The target is a carboxypeptidase regulatory-like domain-containing protein from Bacteroidota.

Target sequence: MKKTGIFLMLSGLFFLTGCLKEEGDGGTCTIAGKVYAYDYDAEMNNLRAQYYAPDEDVYIIYGLDSIPSERVQTNDKGAYRFEYLRPGTYTVYVFSKNVQTKLPPDLAVKKTVMILSNNQTVFVEDIEINK

Starting minibinder sequence: QIYYPKYGFRIVIDKDEDGKEIDVPIHVSDDGEEFIIAVKGTAEEVEKLLDKAIEEIPKTFSEKFKEIAREAVEEAKEIVEELKEELEEEEEEN

The two are predicted to dock like this:
Amino acid sequence: MKKTGIFLMLSGLFFLTGCLKEEGDGGTCTIAGKVYAYDYDAEMNNLRAQYYAPDEDVYIIYGLDSIPSERVQTNDKGAYRFEYLRPGTYTVYVFSKNVQTKLPPDLAVKKTVMILSNNQTVFVEDIEINK
Amino acid sequence: QIYYPKYGFRIVIDKDEDGKEIDVPIHVSDDGEEFIIAVKGTAEEVEKLLDKAIEEIPKTFSEKFKEIAREAVEEAKEIVEELKEELEEEEEEN
Repeated sequence: MKKTGIFLMLSGLFFLTGCLKEEGDGGTCTIAGKVYAYDYDAEMNNLRAQYYAPDEDVYIIYGLDSIPSERVQTNDKGAYRFEYLRPGTYTVYVFSKNVQTKLPPDLAVKKTVMILSNNQTVFVEDIEINK
Repeated sequence: QIYYPKYGFRIVIDKDEDGKEIDVPIHVSDDGEEFIIAVKGTAEEVEKLLDKAIEEIPKTFSEKFKEIAREAVEEAKEIVEELKEELEEEEEEN
């Protein structure tokens, strides 16, 4: 009984692991938003249309990673979501044409989200891109 | 329900239907950089989590933007403290 108490104190290190922050899948949080596109001619001189863009790739980076952890596409109303996230810091981004240079590479238009609590749905302001 | 716009950020505070928890989205934007801090809980829990948020502001932001984000979090903390005091006063009057 007394020996078991000592090992249980060490096993009680769940408090220590509970203090570690791990971005990613396995939680109850959602990041949602929309992608709004400014659609230009091939020379990027004239705006032809603007709309919430369907079938647009949206990427998420978990925490401080340098590459995206997941990719989704916007629906027919331009909306996207990343579900089942743990609390932490995330970067969502969409590629945009560079209308200043009119040349590759595309720009990454980013929104950074810090989620501090469980059971949150965070609505990100529209990500605006040039196509 | 409470909206506090300021240069470079805005803070919105919503109470749940029971009035027991608050939801505090903080939106920070400046010159192409954008950041959202999302927290909810009791006023006491939110206050503690906002302290943690200051230490975790991404270092990849410009120095100017990091300062705006710190100001936003500190302002949100002040608003939450005032709300917590108001709730305590209501309890004492009953």

All structures and binding outcomes here are computed predictions, and none has been tested experimentally.

## Variant 1

The starting design, the first template, receives K40Y, L49F and F61L. Binder Lys40 contacts target Ser117, Asn119 and Gln120, while Leu49 rests on target Leu116 and Phe61 on target Thr112. Predicted affinity falls sharply. The binder shifts, Tyr40 keeps only the backbone hydrogen bond to target Ser117, and Leu61 scarcely reaches the target, although Phe49 preserves its packing. Weaker anchoring at both ends of the interface may be responsible.

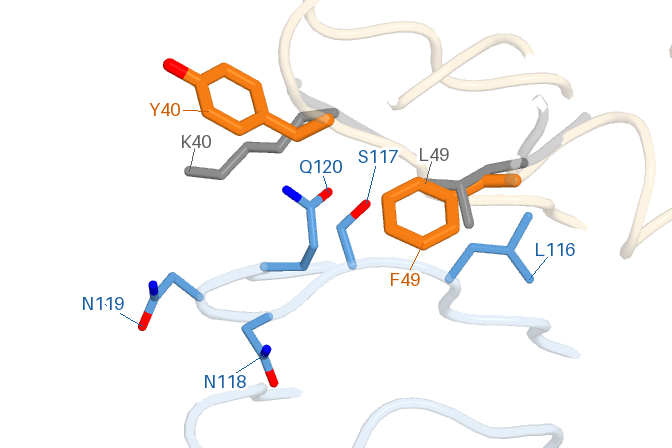
K40Y and L49F near target Leu116 to Gln120, with old side chains gray, new ones orange and target residues blue. Dashes in these pictures mark polar contacts in a single prediction; the text follows the consensus of the predictions, so the two can differ.

## Variant 2

E34N and V39N alter binder strand 4, which pairs with a target strand. Glu34 forms a salt bridge with target Lys111; Val39 touches target Leu116 and hydrogen-bonds through its backbone to target Gln120. Predicted binding is greatly reduced, and no reliable complex emerges. Losing the charge pair and placing an amide beside leucine could both contribute.

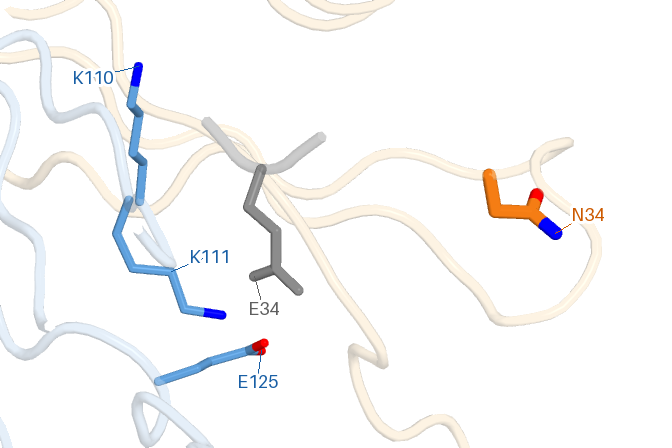
E34N, overlaid on the template's pose, near target Lys111 and Glu125.

## Variant 3

E34D shortens the acid paired with target Lys111, and A53V enlarges a helix 1 residue that grazes target Met114 and Leu116. Predicted binding is essentially unchanged, so the template stays. Asp34 keeps the salt bridge and adds a backbone hydrogen bond with target Thr112, while Val53 packs against both hydrophobic residues. As the binder shifts, however, its Ile37 and Leu49 lose their packing, perhaps cancelling the gains.

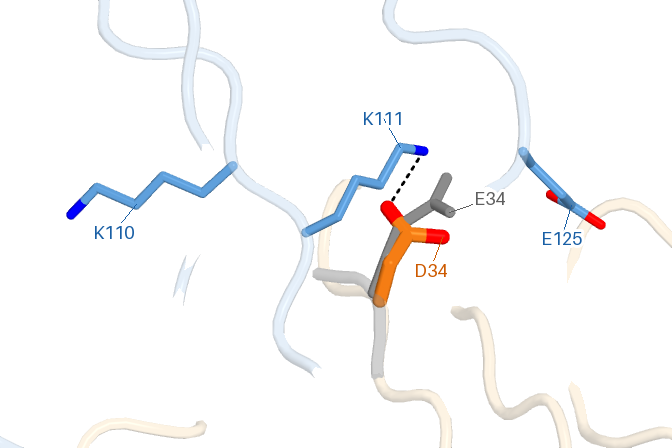
E34D beside target Lys110, Lys111 and Glu125.

## Variant 4

This variant combines I36L, L49S and A53M. Ile36 pairs with the backbone of target Thr112 and Met114 and touches target Val124; Leu49 and, faintly, Ala53 meet target Leu116. Predicted affinity is much lower. Leu36 now contacts target Val113 and Val122, and Met53 lies against target Met114 and Leu116. The shifted binder loses hydrogen bonds to target Asn119 and Gln120, suggesting that the new packing displaces the end of strand 4.

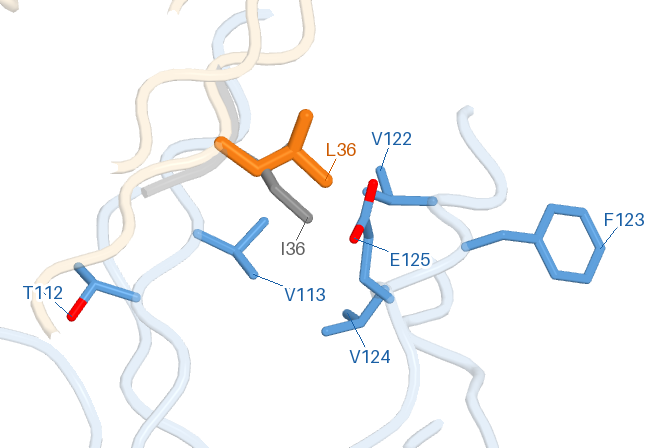
I36L among target Val113, Val122 and Val124.

## Variant 5

The mutations are F35P, K40D and E56K. Phe35 covers target Thr112 and Met114, Lys40 engages the target loop around Asn119, and Glu56 brushes target Lys21 and Met114. Predicted affinity falls steeply, and the binder cannot be placed with confidence. Proline suits paired strands poorly and removes the aromatic ring, but either charge reversal may also matter.

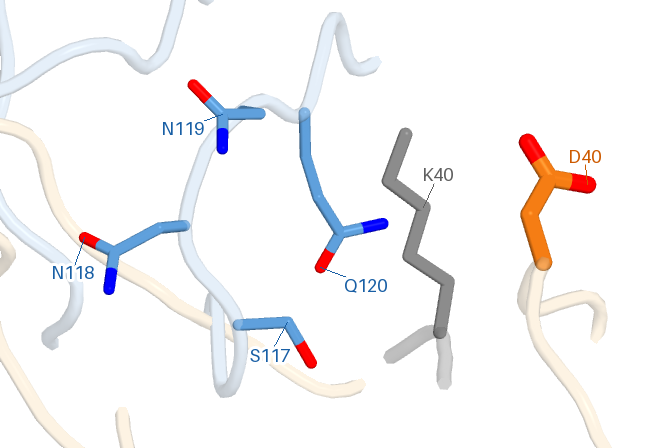
K40D, superimposed on the template's pose, near target Ser117 to Gln120.

## Variant 6

A53W, P58N and F61Q change helix 1 and the following loop. Ala53 lightly touches target Met114 and Leu116, Pro58 skims target Thr89 and Thr112, and Phe61 leans on that same Thr112. Predicted binding is strongly reduced. No dependable arrangement is found, possibly because tryptophan crowds the interface while the loop loses rigidity and hydrophobic surface.

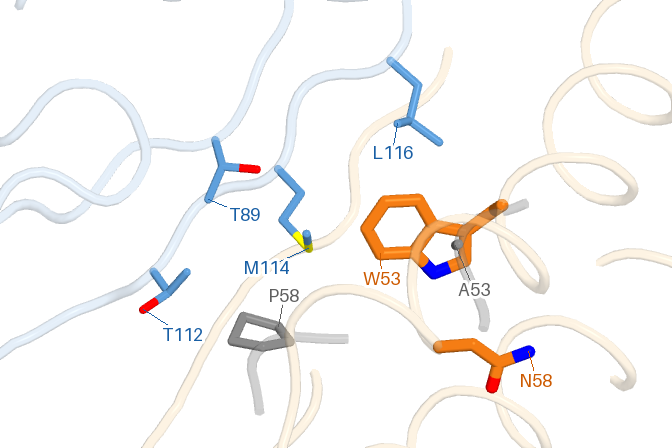
A53W and P58N with target Thr89, Thr112, Met114 and Leu116.

## Variant 7

A38N and A53L replace two alanines. Ala38 makes backbone hydrogen bonds with target Met114 and Leu116, which Ala53 only just reaches. Predicted affinity is far lower, and the binding mode becomes uncertain. Both sites may lack room, and an asparagine enclosed by hydrophobic groups would struggle to find hydrogen-bond partners.

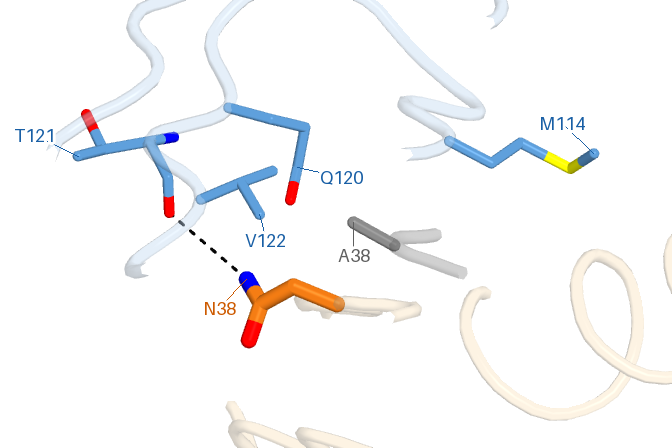
A38N near target Met114, Gln120 and Val122.

## Variant 8

E34D and V39A shorten the residues contacting target Lys111 and Leu116, respectively. Predicted binding is improved, and this variant becomes the template. Asp34 retains the salt bridge and gains a backbone hydrogen bond with target Thr112, while Ala39 still touches target Leu116. The binder shifts, giving up the bond from residue 39 to target Gln120 and Lys40's packing against target Asn119. Shorter side chains may let the strands pair more fully. E34D brings no net gain alongside A53V, which hints at a role for V39A, but neither mutation is tested alone.

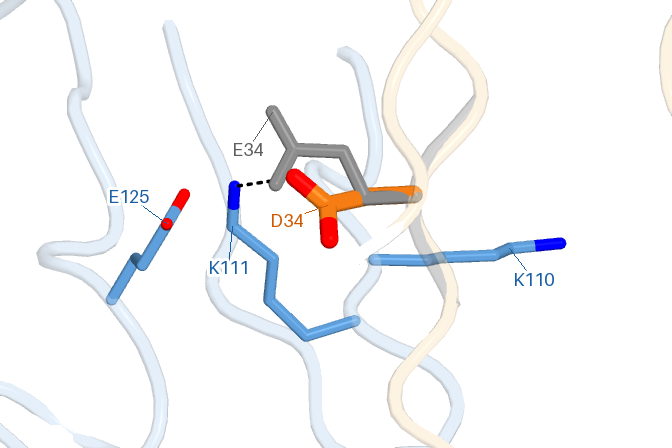
E34D with target Lys110, Lys111 and Glu125.

## Variant 9

The new template receives F35Q and A39Y, where Phe35 lies over target Thr112 and Met114 and Ala39 meets target Leu116. Predicted affinity falls markedly, leaving no trustworthy model of the complex. Glutamine probably replaces the ring's packing poorly, and tyrosine may be too large for position 39.

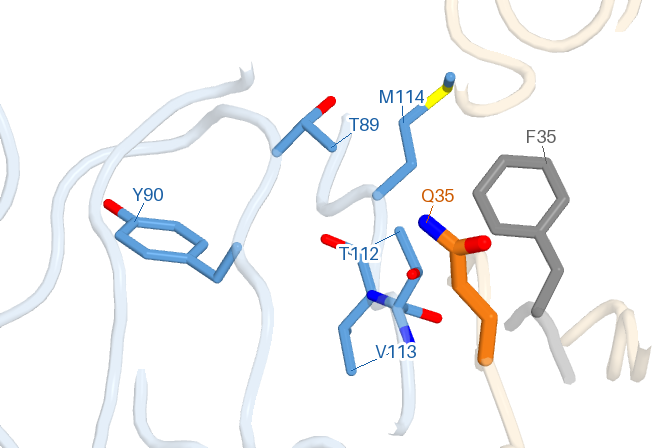
F35Q, laid onto the template's pose, near target Thr112 and Met114.

## Variant 10

R10N, H27L and F35S span three binder strands. Arg10 forms a salt bridge with target Glu125, His27 grazes target Phe123 and Glu125, and Phe35 covers target Thr112 and Met114. Predicted binding is much reduced. The salt bridge disappears, and Ser35 reaches only the threonine. Binder Thr60 and Phe61 now contact the methionine, apparently without making up for the missing charge and ring.

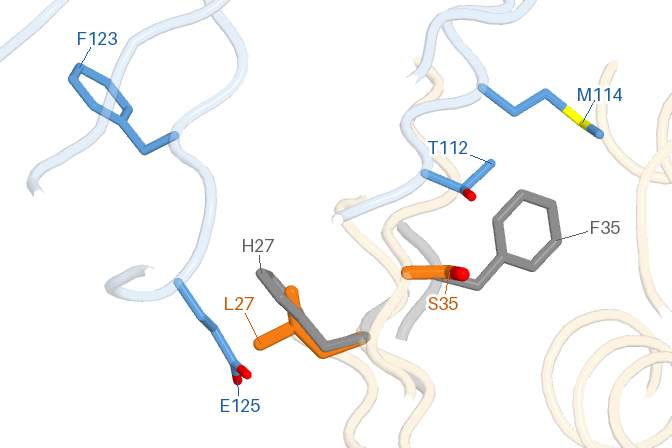
F35S and H27L with target Thr112, Met114, Phe123 and Glu125.

## Variant 11

I37M and A39E change the strand 4 residues resting on target Met114 and Leu116, respectively. Predicted affinity is substantially lower. Both contacts persist, and Glu39 adds hydrogen bonds to target Leu116 and Ser117. However, binder Ala38 loses its backbone bond with target Met114, and Phe35 leaves target Thr112. New side-chain bonds seem a poor exchange for central strand pairing.

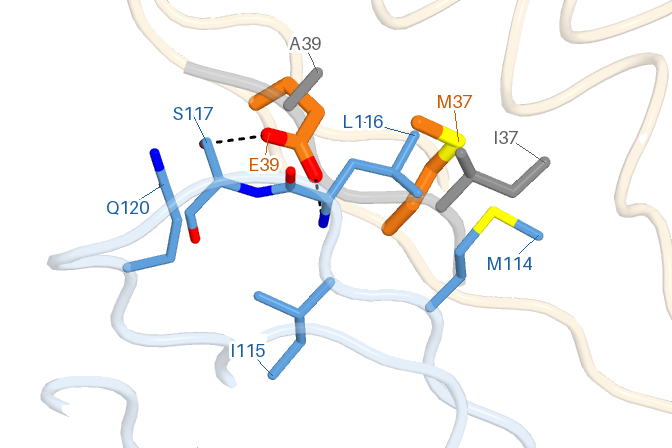
A39E and I37M beside target Met114, Leu116 and Ser117.

## Variant 12

A38H, L49F and F61H come together. Ala38 pairs with the target backbone at Met114 and Leu116, while Leu49 and Phe61 touch target Leu116 and Thr112, respectively. Predicted binding is severely reduced, with no convincing placement of the binder. Histidine at position 38 could wedge the strands apart, though its effect is not isolated.

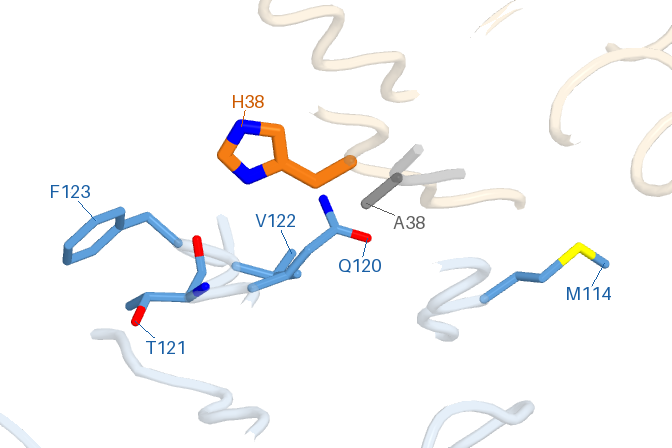
A38H, overlaid on the template's pose, near target Met114, Gln120 and Val122.

## Variant 13

This variant carries R10H, A38V and P58R. Arg10 pairs with target Glu125, Ala38 bonds to the target strand, and Pro58 skims target Thr89, Thr112 and Met114. Predicted affinity falls a long way. Val38 keeps its backbone bonds and adds packing against target Ile115, Gln120 and Val122, but His10 and Arg58 make no stable contact. Binder Asp34, Phe35 and Ile36 also lose interactions, so added bulk may unsettle the strand while the salt bridge is lost.

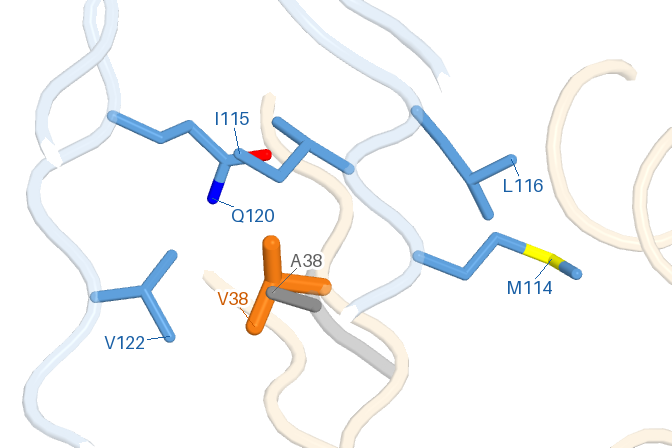
A38V among target Ile115, Gln120 and Val122.

## Variant 14

F35S, A38N and A53M surround target Met114 and Leu116: Phe35 touches the former, Ala53 the latter, and Ala38 bonds to the backbone of both. Predicted affinity is far lower, and the complex has no well-defined geometry. As in earlier variants, removing the ring and enlarging the alanines plausibly spoils the fit.

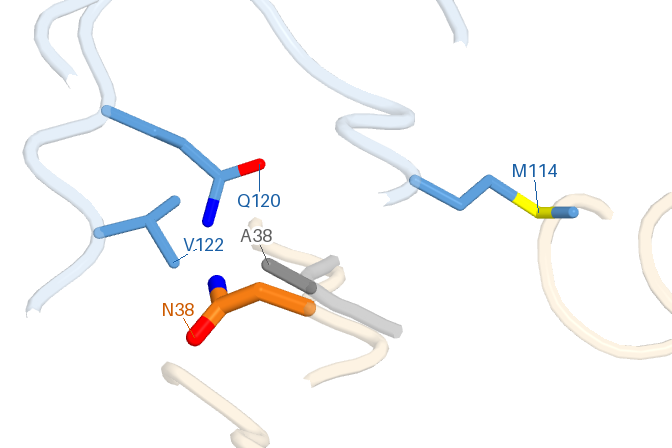
A38N, placed on the template's pose, near target Met114, Gln120 and Val122.

## Variant 15

The mutations are D34K, A39Q and L49F. Asp34 pairs with target Lys111 while lying near the like-charged target Glu125; Ala39 and Leu49 touch target Leu116. Predicted binding is heavily reduced. Lys34 keeps its backbone bond but loses the salt bridge. Gln39 gains a backbone bond to target Gln120 and Phe49 reaches target Ser117, while binder Ala53 leaves target Leu116. Repulsion between the lysines and crowding around the leucine are both possible causes.

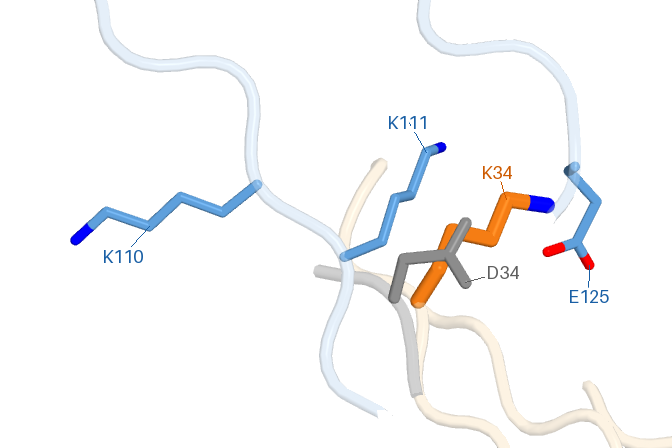
D34K beside target Lys110, Lys111 and Glu125.

## Variant 16

D23N alters a strand 3 residue that brushes target Gln120, and E47L a helix residue with no lasting target contact. Predicted binding is about unchanged, and neither mutation is kept. Asn23 hydrogen-bonds to that glutamine, perhaps offsetting the loss of Asp34's backbone bond with target Thr112 and Ile37's contact with target Met114.

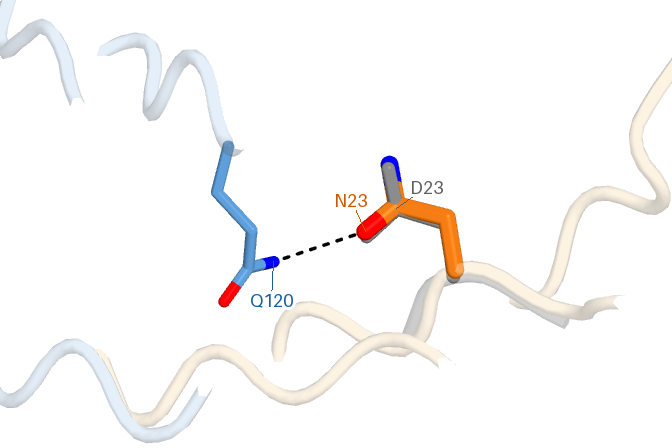
D23N next to target Gln120.

## Variant 17

P25L, I36T and T42K are introduced together. Pro25 and Thr42 have no persistent target contact, whereas Ile36 pairs with target Thr112 and Met114 and touches target Val124. Predicted affinity rises, and all three mutations are kept. Thr36 preserves the backbone bonds without the valine contact, Leu25 grazes target Val122 and Phe123, and Lys42 makes no stable contact. Binder Asp34 no longer sits close to target Glu125, which may ease repulsion, but the contacts do not clearly explain the gain.

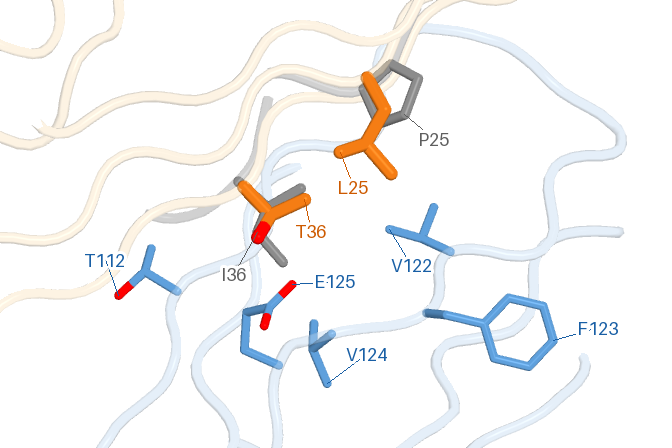
I36T and P25L near target Thr112 and Val122 to Glu125.

## Final design

Variant 17 is the best design overall. It carries P25L, E34D, I36T, V39A and T42K, has a confidently modelled interface, and shows much higher predicted affinity than the start.

Final sequence: QIYYPKYGFRIVIDKDEDGKEIDVLIHVSDDGEDFTIAAKGKAEEVEKLLDKAIEEIPKTFSEKFKEIAREAVEEAKEIVEELKEELEEEEEEN

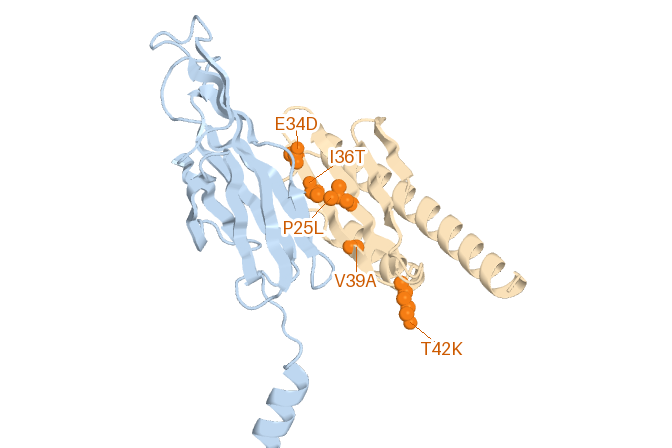
The final complex, with the target pale blue, the binder pale orange and side chains that differ from the start as orange spheres.

The predictions favor a binder strand whose positions 34, 36 and 38 pair with the backbone of target Thr112, Met114 and Leu116. At one end, they favor an acid at binder position 34 for target Lys111, and Arg10 for target Glu125. At the other, binder Lys40 holds the target loop around Asn119.

In between, the preferred binder has aromatic Phe35 and hydrophobic Ile37, Leu49 and Phe61 covering the target strand's side chains. Alanine suits binder positions 38 and 39, alanine or valine fits at 53, and position 36 accepts the beta-branched threonine or isoleucine.

The predictions disfavor bulky or polar residues at 38 and 39, large ones at 53, and loss of Phe35 or either salt bridge. Extra contacts also tend not to help when existing backbone bonds are lost. Because every variant combines mutations, these preferences for individual positions remain inferences.